User: What is the target, and how does the starting design sit on it?

The target, bacterial FAD assembly factor SdhE: MESLSTFKKRLLYQSQHRGMREMDFLLGAFGERIQRMPRSELKEFEFLLSFSDQTLYSLFFDEGPLPEGVSKSLVKEVLTFKKM

The starting design, a 65-residue minibinder: QDRFSMSDKDYKKALDKVLEIAKKEKKKNGKVTKKTFEDAYKSNGIPKFSKRHKKFVKFLIKYFN

This is the structural model for those sequences.
């Protein structure tokens, strides 16, 4: 089992290093919350990150479908995340 | 005049400048608007041709305000 600290580091890196700038801004901004997330929420975020930039861009910004297994509440949290 | 010749690298740089403009506008005027982003996109050479920009800009307005 991957340690919680290693898991958070990997997900932060993956969220900040996307091929599309809109996606690395959106997901990277939300990545600040990673530090406070329990493992179950991190696994939900990991699953979200597994989708392509094109799929995620459509989901977030072009009325694309919610992929099966993706948490609707997580998508809403990402779209409404505000840095403090 | 090729509006679509911007490389991915140049697009990323231009978008970074748009985001910095929005940050400064929020600090100076207390809010950002659709016009803030339309002007910033234009000044940084990003084509206004895609409706995908509208939804992302809508997110940015919420994010910065």
């Amino acid at each position: 089992m991957e340690s919680l600290s290693t898991f958070k580091k990997r997900l932060l890196y993956q969220s900040q290093h996307r091929g599309m700038r809109e996606m690395d801004f959106l997901l990277g901004a939300f990545g600040e919350r990673i530090q406070r997330m329990p493992r179950s929420e991190l696994k939900e975020f990991e699953f979200l990150l597994s989708f392509s930039d094109q799929t995620l861009y459509s989901l977030f910004f072009d009325e694309g479908p919610l992929p099966e297994g993706v948490s609707k509440s997580l998508v809403k949290e990402v779209l409404t995340f505000k840095k403090m | 005049q090729d509006r679509f010749s911007m490389s991915d690298k140049d697009y990323k740089k231009a978008l970074d400048k748009v985001l910095e403009i929005a940050k400064k506008e929020k600090k100076k005027n207390g809010k950002v608007t659709k016009k803030t982003f339309e002007d910033a996109y234009k000044s940084n050479g990003i084509p206004k041709f895609s409706k995908r920009h509208k939804k992302f800009v809508k997110f940015l307005i919420k994010y910065f305000n």

Expert: The structures and outcomes here all come from computation, not measurement. Binder helix 1 lies against target R21, E22 and F25. Helix 3 covers a largely nonpolar patch formed by target F25, L26, A29, Y57, F61 and L79.

User: Binder N65 makes a backbone hydrogen bond with target K82. Should N65S bind worse than the starting design?

Expert: No, it is predicted to bind about the same, so N65 stays. Serine only grazes K82, while binder Y63 gains contacts with target F81, K82 and K83, which may compensate.

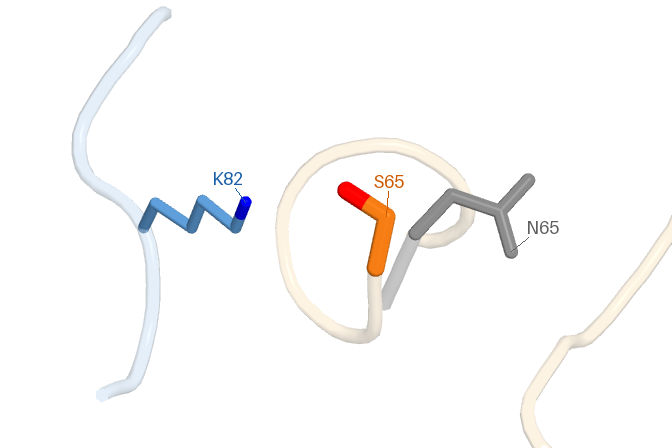
N65S near target K82, with the old side chain gray, the new one orange and target residues blue. Throughout, dashed lines are the polar contacts of just the one model drawn; the text follows the consensus of the predictions, so the two can differ.

User: Binder K51 has no steady contact, F56 touches target E22 and F61, and F59 touches target F25, L26, F61 and L79. Do K51N, F56R and F59M together leave binding intact?

Expert: No, predicted binding is badly impaired, and no reliable pose emerges. Losing both aromatic rings is a plausible cause, though the mutations cannot be judged separately.

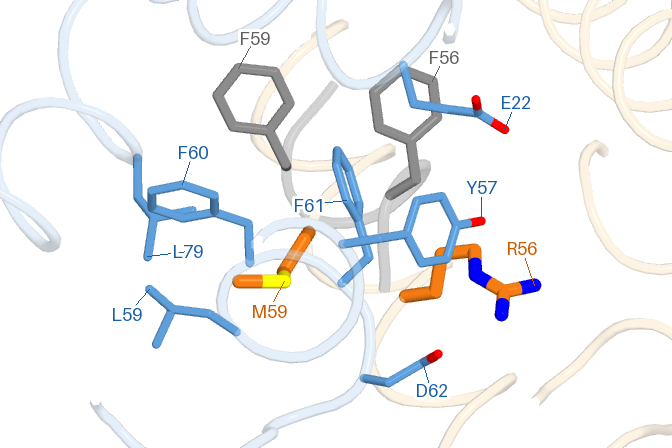
F56R and F59M with target E22, Y57, F61 and L79.

User: Binder Y63 rests on target F25 and A29. Up, down or flat after Y63F?

Expert: Flat in the prediction, so Y63 stays. Phenylalanine keeps the same contacts, suggesting the hydroxyl is dispensable.

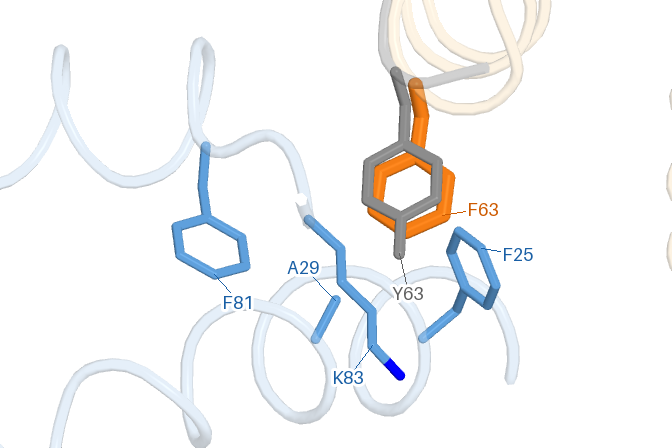
Y63F with target F25 and A29.

User: Binder R52 touches target Y57, K55 touches target F61 and pairs with E63, and L60 meets target F25. Should combining R52K, K55F and L60F be avoided?

Expert: Yes, predicted binding drops sharply, with no dependable pose. The added rings may crowd the interface, but no single mutation can be blamed.

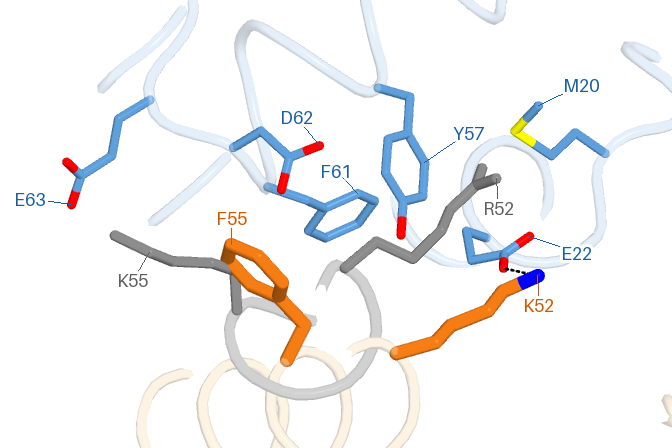
R52K and K55F with target Y57, F61 and E63.

User: Binder R52, K55 and F56 line target Y57, F61, E63 and E22. Do R52A, K55D and F56H together improve recognition?

Expert: No, modelled recognition is far worse, and the binder's placement is uncertain. Aspartate may repel target E63, and histidine offers less nonpolar surface than phenylalanine.

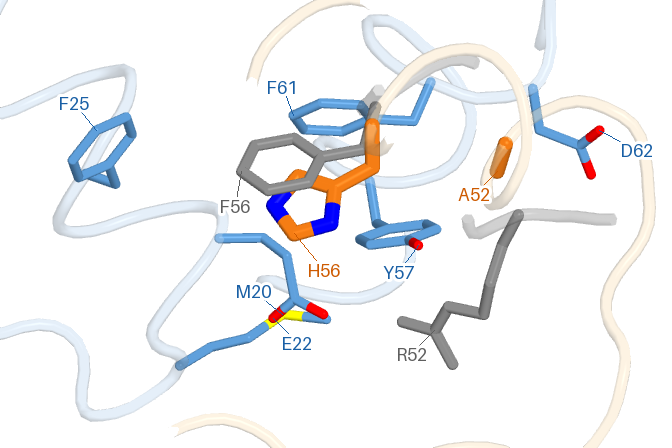
R52A and F56H with target E22, Y57 and F61.

User: Binder R52 lies against target Y57 and makes a backbone hydrogen bond with it. Would you keep R52S or drop it?

Expert: Keep it; predicted binding improves, making this the best design so far. Serine hydrogen-bonds to Y57 and nestles against both it and target F61. A small polar side chain probably fits more snugly here.

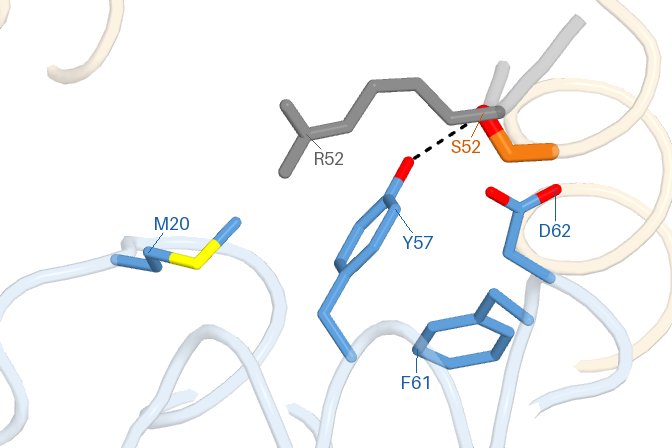
R52S with target Y57, F61 and D62.

User: Binder K55 touches target F61 and forms a salt bridge with E63. Should K55M bind worse than the best design so far?

Expert: No, the prediction is about level, and K55 stays. Methionine retains the F61 contact, so the salt bridge seems to add little.

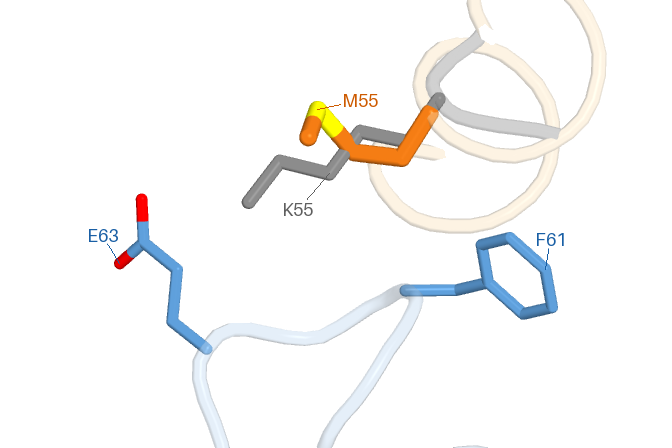
K55M with target F61 and E63.

User: Binder L19 sits against target F25. Does L19G leave binding intact?

Expert: No, computed binding suffers greatly. Glycine has no side chain to cover F25, and binder K12 loses a hydrogen bond to target G19's backbone. Glycine may also destabilize helix 1.

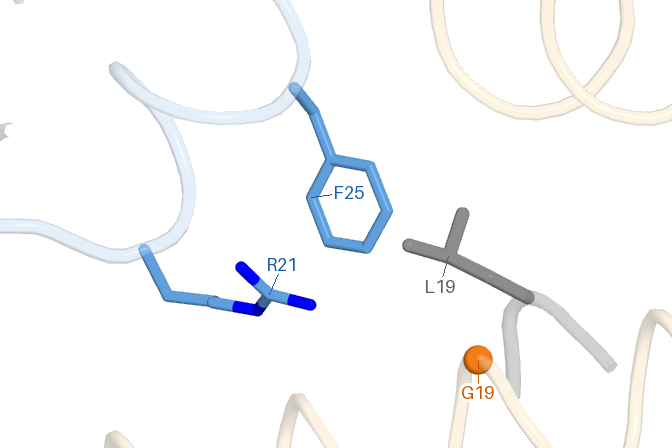
L19G with target R21 and F25.

User: Binder Y11 touches and hydrogen-bonds to target E22, F59 contacts target F25, L26 and L79, and F64 meets F25. Up, down or flat after Y11H, F59Y and F64M?

Expert: Up in the prediction, and all three carry forward. H11 keeps the hydrogen bond, Y59 also reaches target F61, and M64 has no steady contact. Broader aromatic packing may help, but the credit cannot be divided.

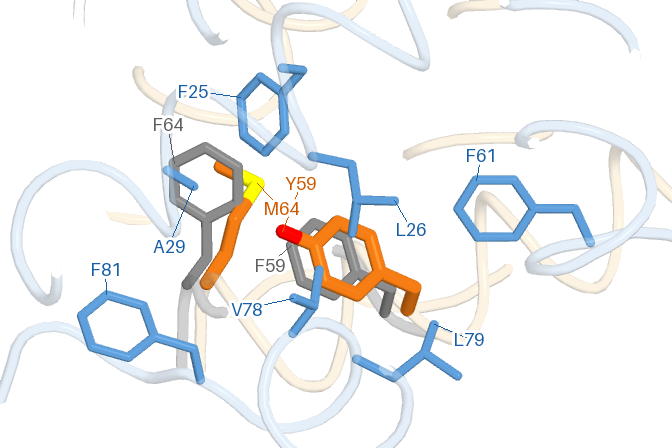
F59Y and F64M with target F25, L26, F61 and L79.

User: Binder Y63 now touches target F25, A29, F81 and K82. Should Y63K be avoided?

Expert: Yes, predicted binding falls steeply. Lysine still touches F25 and hydrogen-bonds to F81's backbone, but loses A29 and K82. Since phenylalanine is tolerated, the ring appears to be what matters.

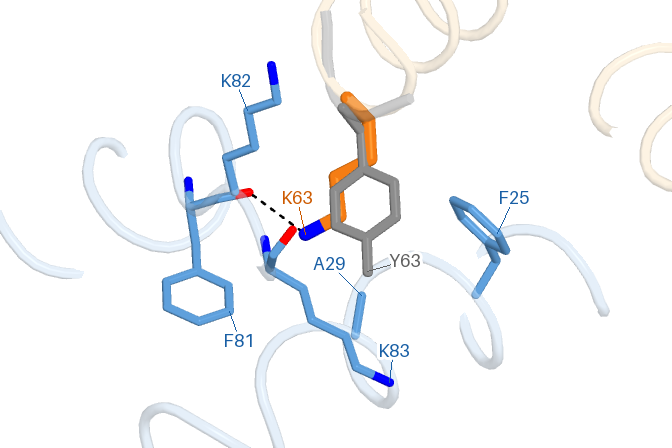
Y63K with target F25, A29, F81 and K82.

User: Binder F4, in a loop, touches target M20. Does F4M improve recognition?

Expert: No, predicted recognition is essentially unchanged, and F4 stays. Methionine makes no lasting contact, so touching M20 seems optional.

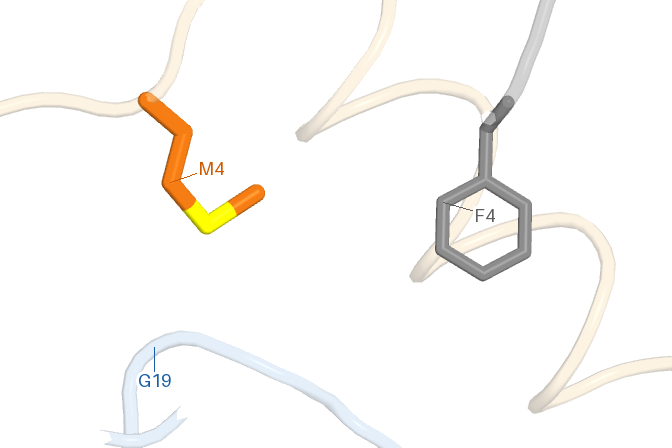
F4M near target G19, with the old binder laid onto the new pose.

User: Binder H53 only brushes target Y57. Keep H53L or drop it?

Expert: Keep it; modelled binding improves, and it becomes the best design so far. Leucine also just brushes Y57, so local contacts don't explain the gain. Binder R3 gains a salt bridge with target E22, hinting at an indirect effect.

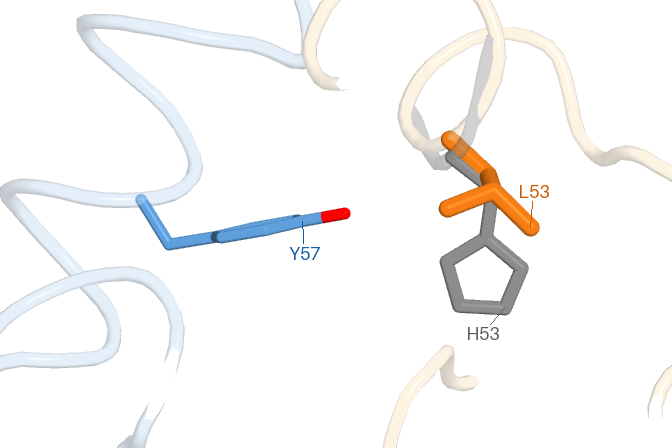
H53L with target Y57.

User: Binder M64 grazes target K82. Should M64F bind worse than the best design so far?

Expert: Yes, it is predicted to be worse, so M64 stays. The ring finds no steady partner, while binder H11 loses packing against target E22 and binder Y63 loses K82. In this setting it may nudge the pose.

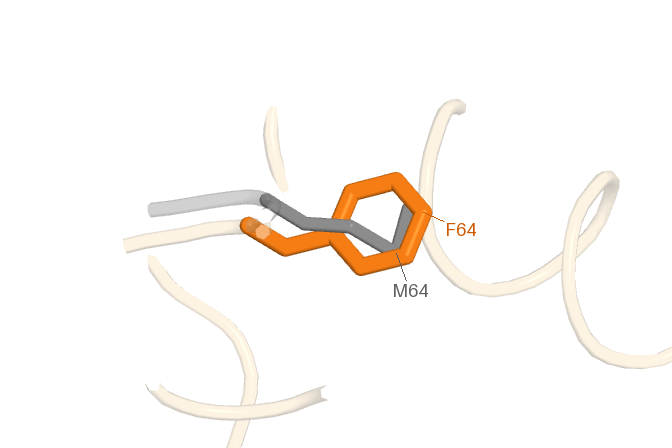
M64F, with no target residue close enough to be drawn.

User: Binder F4 now touches target M20 and Y57. Does F4Y leave binding intact?

Expert: No, predicted binding is impaired. Tyrosine holds no steady contact, and binder R3 loses its salt bridge with target E22. Since methionine loses contact without penalty, the cost may come from disturbing the loop.

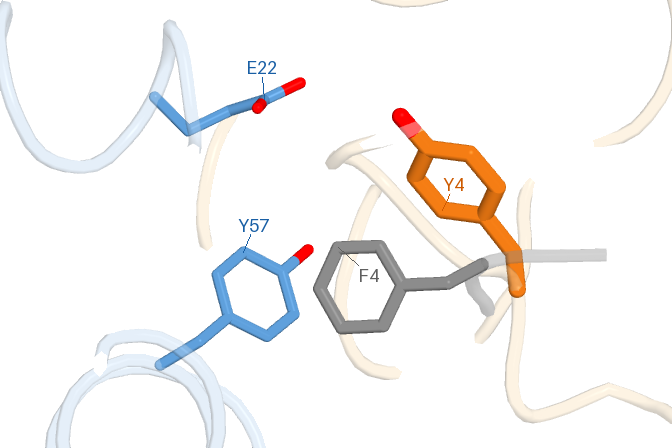
F4Y near target E22 and Y57, with the old binder laid onto the new pose.

User: Binder L53 brushes target Y57, while K62 and M64 graze target K82. Up, down or flat after L53T, K62F and M64F?

Expert: Up, by prediction, and all three are retained. F62 lies against target T80 and K82, F64 now reaches target F25, and T53 still only brushes Y57. M64F alone scores worse, so its partners probably supply the gain or help it fit.

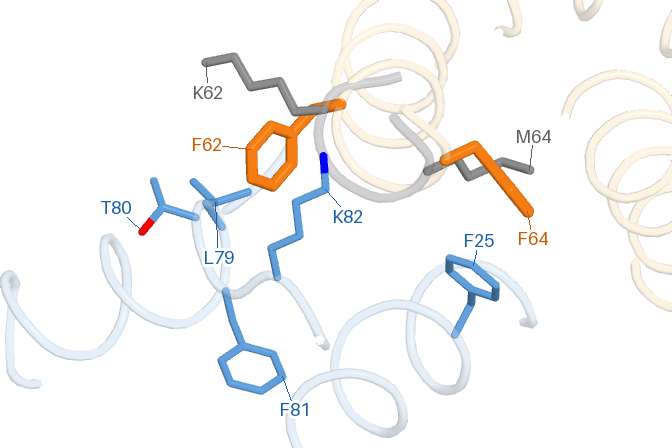
K62F and M64F with target F25, T80 and K82.

User: Binder D16 pairs with target R21, S52 touches target Y57, F61 and D62, and Y63 covers target F25 and A29. Should combining D16V, S52W and Y63M be avoided?

Expert: Yes, computed binding drops heavily, leaving no trustworthy pose. The lost charge, the bulk at 52 and the missing ring at 63 could each contribute.

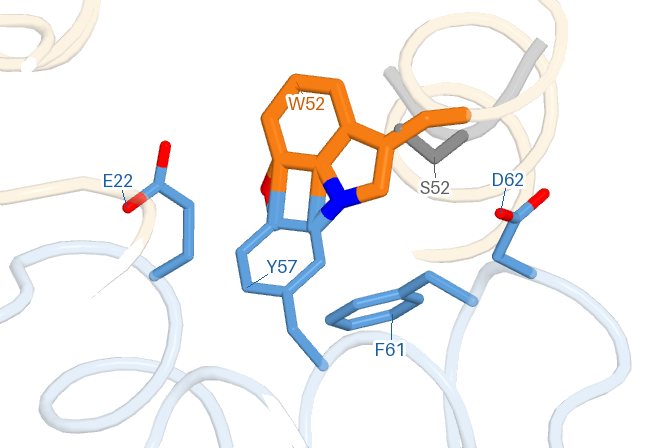
S52W with target Y57, F61 and D62.

User: Binder F56 contacts target E22 and F61. Does F56L improve recognition?

Expert: No, predicted recognition is much worse. Leucine touches the same residues, though binder D8 loses target G19. The contacts explain little; a broad, flat ring may fill this space better.

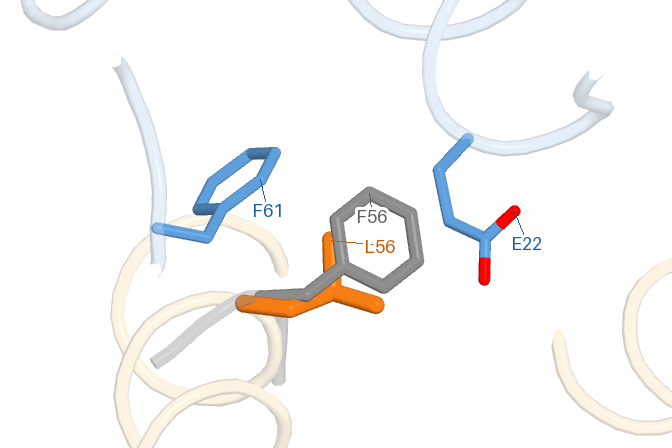
F56L with target E22 and F61.

User: Binder D8 touches target G19, K12 touches target R21 and pairs with D24, and S52 hydrogen-bonds to target Y57. Keep or drop D8H, K12D and S52F together?

Expert: Drop them; predicted binding suffers badly. H8 barely reaches target G19 and M20, and D12 loses the salt bridge and sits near the like-charged target E22. F52 gains target M20 and E22 but loses its hydrogen bond, while binder H11 loses E22. Repulsion and crowding are both plausible.

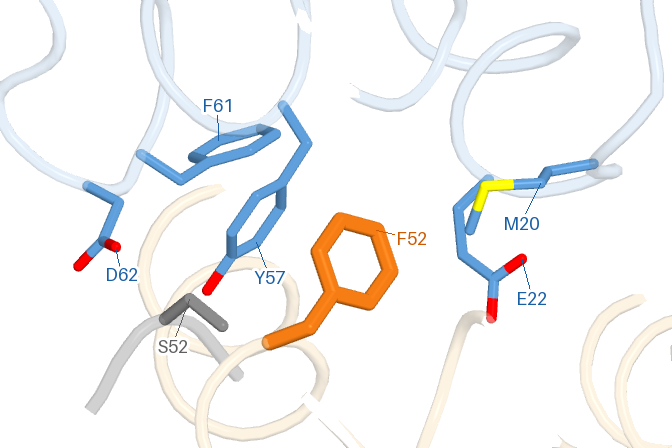
S52F with target M20, E22, Y57 and F61.

User: Binder S52 hydrogen-bonds to target Y57 and touches F61 and D62. Should S52N bind worse than the best design so far?

Expert: Yes, it is predicted to be far worse. Asparagine keeps those neighbors, but its hydrogen bond with Y57 involves the backbone, as arginine's does. Serine's size and hydroxyl placement probably suit this spot.

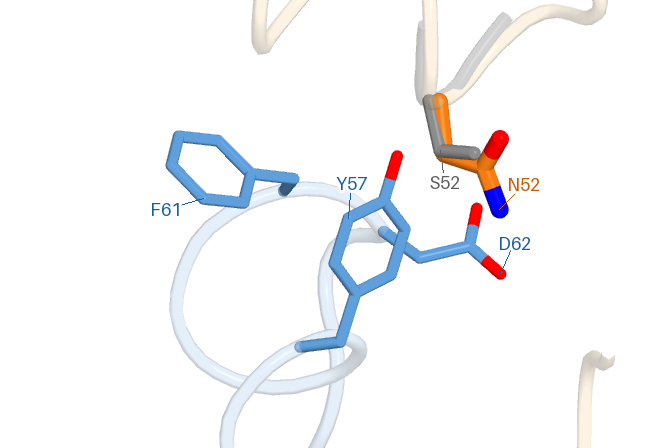
S52N with target Y57, F61 and D62.

User: Which design comes out best overall?

Expert: The one carrying Y11H, R52S, H53T, F59Y and K62F, with F64 restored. It is predicted to bind far better than the start, and its interface is modelled with confidence.

Its sequence: QDRFSMSDKDHKKALDKVLEIAKKEKKKNGKVTKKTFEDAYKSNGIPKFSKSTKKFVKYLIFYFN

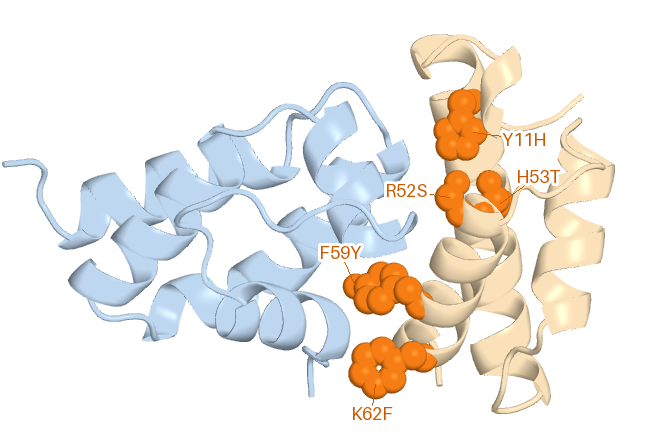
The final complex, with the target pale blue, the binder pale orange and side chains that differ from the start as orange spheres.

User: What does this target want from a binder?

Expert: The predictions favor nonpolar cover over target F25 and F61: leucine at binder 19, phenylalanine at 56, and phenylalanine or tyrosine at 63. Binder Y59, L60, F62 and F64 extend that surface, though their individual benefit is unproven. Binder 52 favors serine beside target Y57.

Around the edge, the best design pairs binder R3 and H11 with target E22, K12 with target D24, and D16 with target R21. The charge at binder 55 and the asparagine at 65 look dispensable.

The predictions argue against glycine at binder 19, leucine at 56, lysine at 63, tyrosine at 4 and asparagine at 52. They also suggest, from combined mutations only, avoiding bulky rings at 52 and acidic side chains near target E22 or E63.